Interviewer: A loop cysteine sits in this site, alongside helices and a short strand. The target is a GIY-YIG nuclease family protein from Bacillota, and the binder is a nanobody, numbered sequentially.

Target: MKFYRYLYVGDTVRNPGRVKWKLKHHAGVQVYVITLAPSPDQLEIFHSAYLKQKFYRYHPPIVVGIAASHNEAVEIVIKMTQECLKTLGNCDLKEFLKRKANKR

Starting nanobody: EVQLVESGGGLVQAGGSLRLSCAASGFTFSTIYSGWYRQAPGKQRVVVASIFSNGLIQYPDSVKGRFTISRDNAKNTVYLQMNSLKPEDTAVYYCAKLTVTYDSASMHWGQGTQVTVSS

How do they meet?

Designer: CDR1 and CDR2 cover a target helix, framework residues meet the cysteine's loop, and CDR3 pairs with the strand. Both the structures and the outcomes are computational predictions, not experimental measurements.

Interviewer: Binder S104, in CDR3, grazes target D41, L43 and E44. What does S to G at position 104 do?

Designer: The variant ranks lower, so the start remains the reference. No reliable pose emerges, but glycine may loosen the stretch that pairs with the strand.

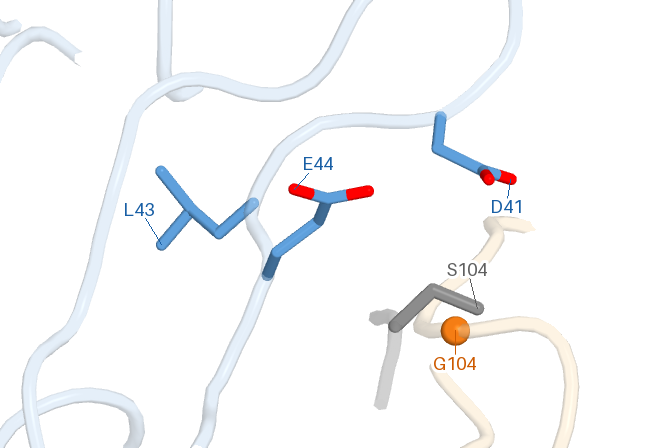
S to G at position 104, overlaid on the earlier pose, with the old side chain gray, the new residue orange and target D41, L43 and E44 blue. Here and below, any dashes link polar atoms that lie close in one sampled model; only those that persist from model to model count as bonds in the text.

Interviewer: In CDR1, Y33 rests against target T81, L85 and the cysteine, C91. What about Y to F at position 33?

Designer: That is a predicted loss. Only a hydroxyl is removed, but the pose is too uncertain for contacts to explain why.

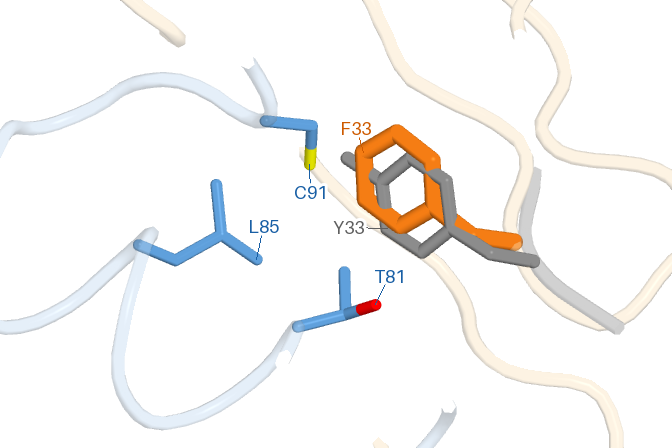
Y to F at position 33, with target T81, L85 and C91.

Interviewer: And S to E at position 50, where the CDR2 serine just reaches target L85?

Designer: It is expected to reduce affinity. The placement is unclear, though a longer, charged side chain may fit poorly beside leucine.

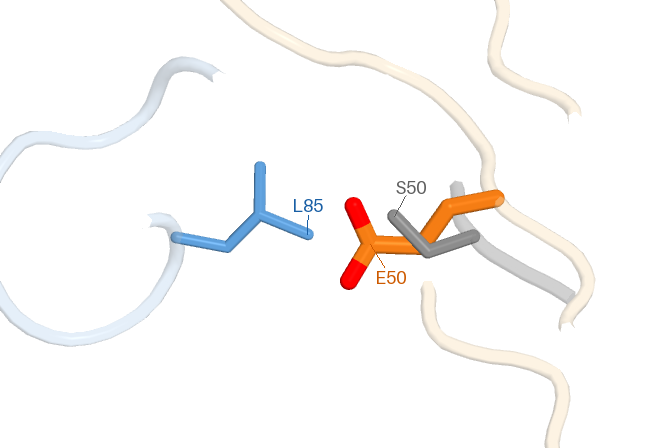
S to E at position 50, with target L85.

Interviewer: D103 in CDR3 hydrogen-bonds with target I45, backbone to backbone. How does D to T at position 103 fare?

Designer: It ranks higher and becomes the reference. The same bond persists, so contacts don't explain the gain. Threonine's preference for extended backbones may help the pairing.

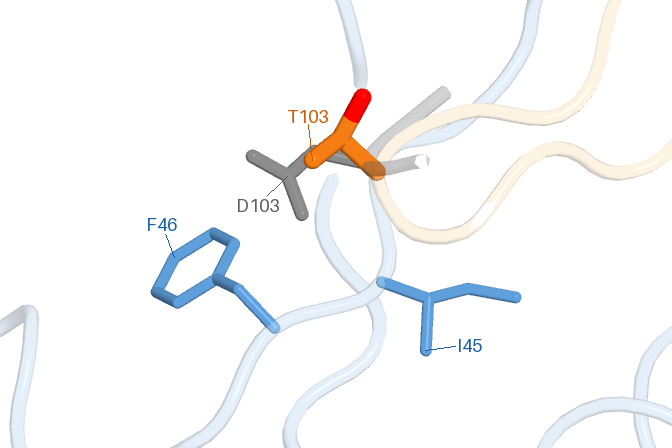
D to T at position 103, with target I45 and F46.

Interviewer: Binder Y33 now lies against target L85 and C91. What does Y to F at position 33 do in this background?

Designer: It ranks about level, and tyrosine stays. F33 touches target T81, L85 and C91, while binder Y37 gains a hydrogen bond to the C91 backbone. The hydroxyl's value apparently depends on the surrounding design.

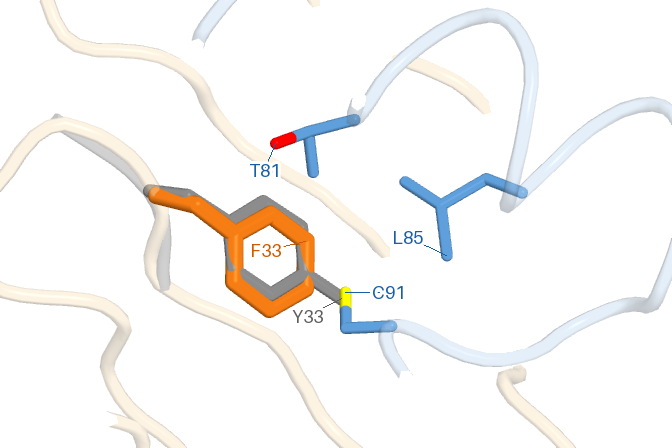
Y to F at position 33, beside target T81, L85 and C91.

Interviewer: S30 in CDR1 has no consistent target contact. What comes of S to R at position 30?

Designer: A predicted gain, which is carried forward. R30 only brushes target N71 and V74. Its reach or charge may help, but such light contact settles little.

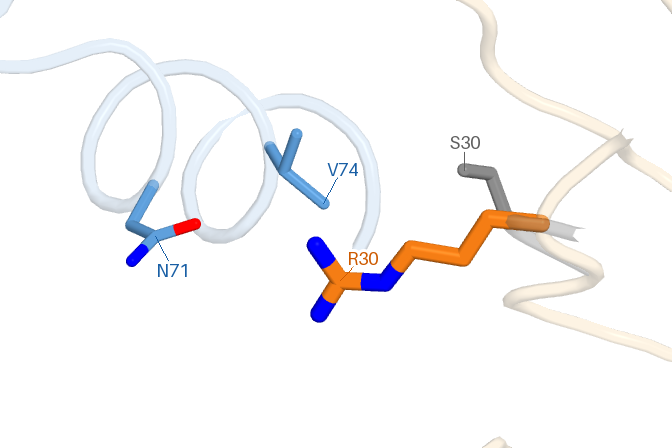
S to R at position 30, with target N71 and V74.

Interviewer: A105 in CDR3 pairs with the backbone of target L43 and nestles against V77. What about A to S at position 105?

Designer: This variant ranks lower. Serine keeps the pairing and adds a hydrogen bond to L43's backbone, but loses V77. Binder S104 also loses its packing with target Q42, and binder M107 its backbone bond to target D41. The spot probably prefers a nonpolar methyl.

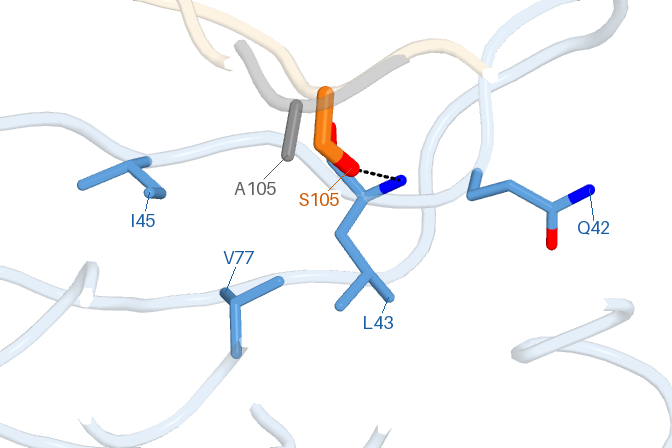
A to S at position 105, with target Q42, L43, I45 and V77.

Interviewer: L98 in CDR3 leans on target T81. How does L to D at position 98 turn out?

Designer: The predicted loss is large, with no dependable pose. Replacing hydrophobic packing with a poorly solvated charge is the likely cost.

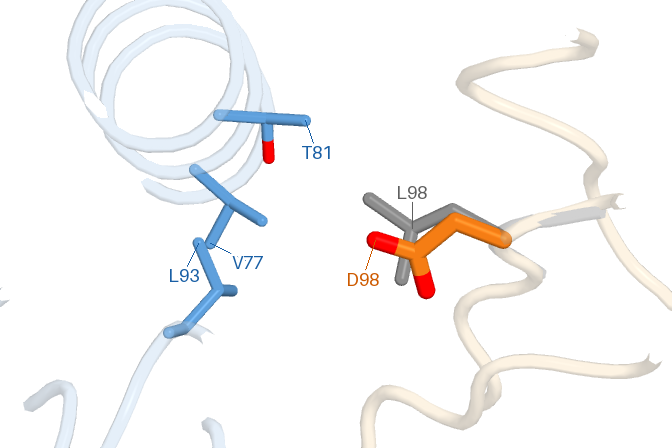
L to D at position 98, with target V77, T81 and L93.

Interviewer: Take S to Y at position 106, where the CDR3 serine skims target D41 and Q42.

Designer: The mutation is expected to reduce affinity. Tyrosine settles against Q42, but binder Y102 loses its packing with target H70. Accommodating the ring may shift the loop.

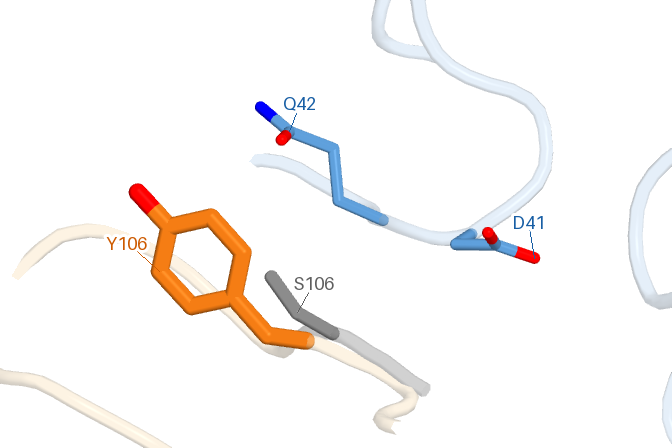
S to Y at position 106, with target D41 and Q42.

Interviewer: Binder S104 currently contacts target Q42. What follows from S to R at position 104?

Designer: The ranking hardly moves, so serine stays. Arginine forms salt bridges with target D41 and E44, and binder A105 and S106 gain hydrogen bonds. However, binder Y102 loses its bond to target Y32 and its packing with H70, and A105 leaves target V77. These changes may cancel out.

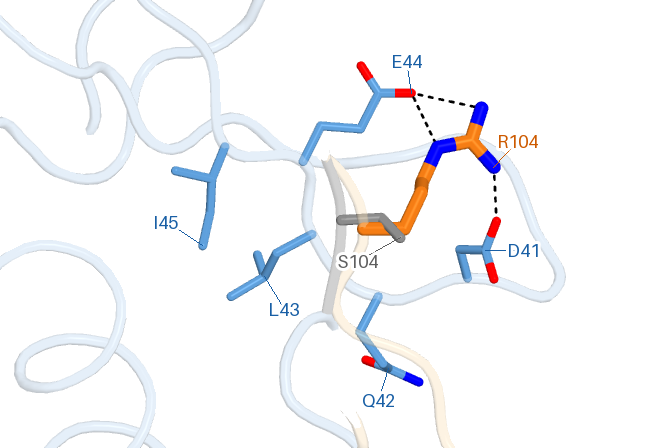
S to R at position 104, with target D41, Q42, L43, E44 and I45.

Interviewer: M107 in CDR3 touches target C91 and bonds to the backbone of D41. And M to L at position 107?

Designer: Predicted affinity is essentially unchanged, and methionine stays. Leucine keeps the C91 contact without the D41 bond. Binder A105 and S106 gain hydrogen bonds while other contacts lapse, suggesting another even trade.

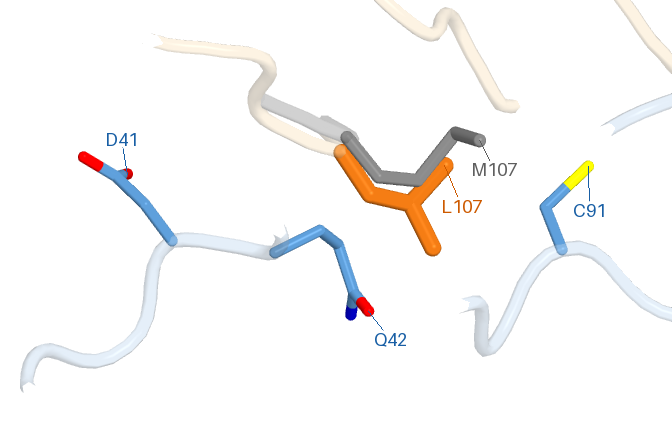
M to L at position 107, with target D41, Q42 and C91.

Interviewer: Y102 in CDR3 hydrogen-bonds to target Y32, and meets target H70 through packing and a backbone hydrogen bond. What of Y to W at position 102?

Designer: It ties with the reference, roughly, and isn't kept. Tryptophan preserves the H70 interactions but drops the Y32 bond, which therefore looks dispensable.

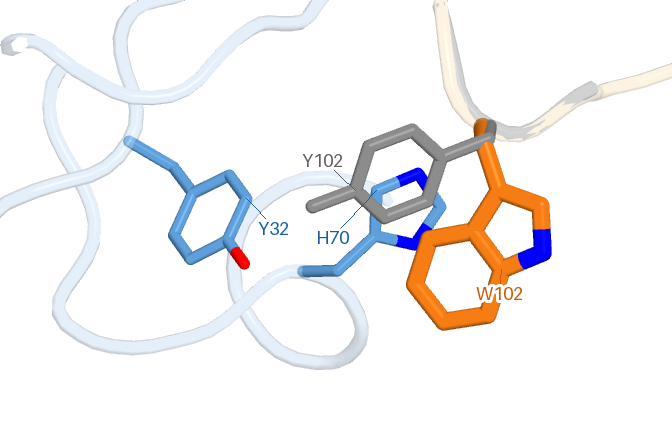
Y to W at position 102, with target Y32 and H70.

Interviewer: From that same tyrosine, what does Y to D at position 102 do?

Designer: It is expected to enhance affinity, and joins the reference. Aspartate only grazes target I45 and H70, so contacts offer no clear explanation. An aromatic ring seems unnecessary here.

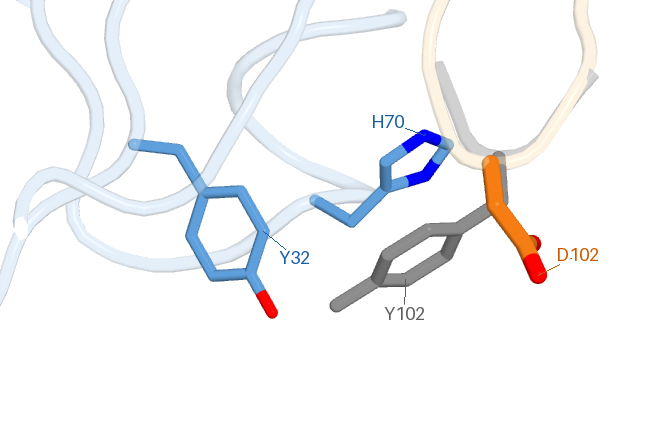
Y to D at position 102, with target Y32 and H70.

Interviewer: Binder S104 now lightly touches target L43, E44 and I45. How about S to T at position 104?

Designer: There is no appreciable predicted change, so serine remains. Threonine rests against target Q42, to which binder S106 gains a hydrogen bond. As with arginine, new local contacts bring no evident advantage.

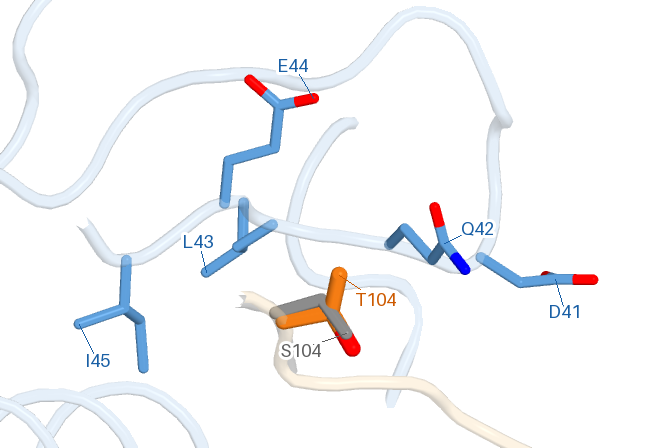
S to T at position 104, with target D41, Q42, L43, E44 and I45.

Interviewer: Binder L98 still sits against target T81. What happens with L to I at position 98?

Designer: The variant ranks higher and takes over as the reference. Isoleucine contacts both T81 and target L93. Binder Y37 bonds to the backbone of target C91, and binder M107 gains packing with target D41 and D92. Meanwhile, binder I32 leaves target V74, and binder V47 loses its bond to target G89. Branching nearer the backbone probably fits this patch better.

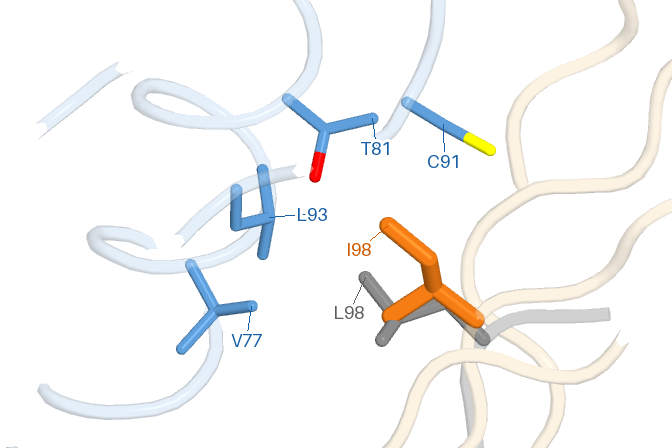
L to I at position 98, with target V77, T81, C91 and L93.

Interviewer: Here binder A105 still meets target L43 and V77. What does A to S at position 105 do now?

Designer: It ranks far lower. The backbone pairing survives, but V77 packing goes again, as do binder I98's contact with target L93, Y37's bond to target C91 and M107's packing with target D41. Hydrogen bonds gained by binder R30 and V47 apparently cannot compensate.

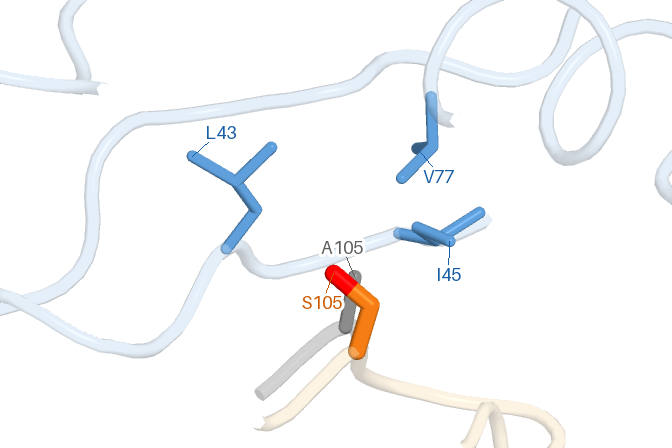
A to S at position 105, with target L43, I45 and V77.

Interviewer: Which design is best overall?

Designer: The one combining S to R at position 30, L to I at position 98, Y to D at position 102 and D to T at position 103. It ranks far higher than the start, with a confidently predicted interface.

Final nanobody: EVQLVESGGGLVQAGGSLRLSCAASGFTFRTIYSGWYRQAPGKQRVVVASIFSNGLIQYPDSVKGRFTISRDNAKNTVYLQMNSLKPEDTAVYYCAKITVTDTSASMHWGQGTQVTVSS

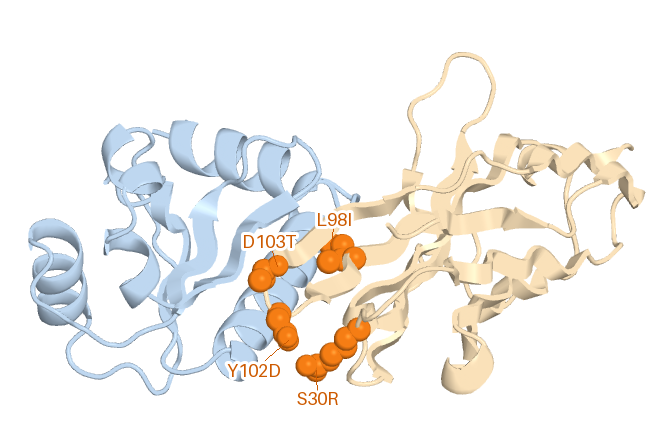
The final complex, with the target pale blue, the binder pale orange and side chains that differ from the start as orange spheres.

Interviewer: What does this target want from a binder?

Designer: The predictions favor a CDR3 that pairs with target L43 and I45, using threonine at binder position 103 and alanine at 105, whose methyl meets target V77. They favor isoleucine at binder 98, against target T81 and L93. Binder aromatics Y33 and F52 cover target T81 and L85, while binder Y37 and W109 meet C91, though of these only Y33 is varied. Arginine at binder 30 and aspartate at 102 are preferred for less certain reasons.

On the binder, the predictions argue against acidic residues at 50 and 98, glycine at 104, serine at 105 and tyrosine at 106. Extra hydrogen bonds or salt bridges along the strand bring no predicted gain when packing against target V77 is lost with them.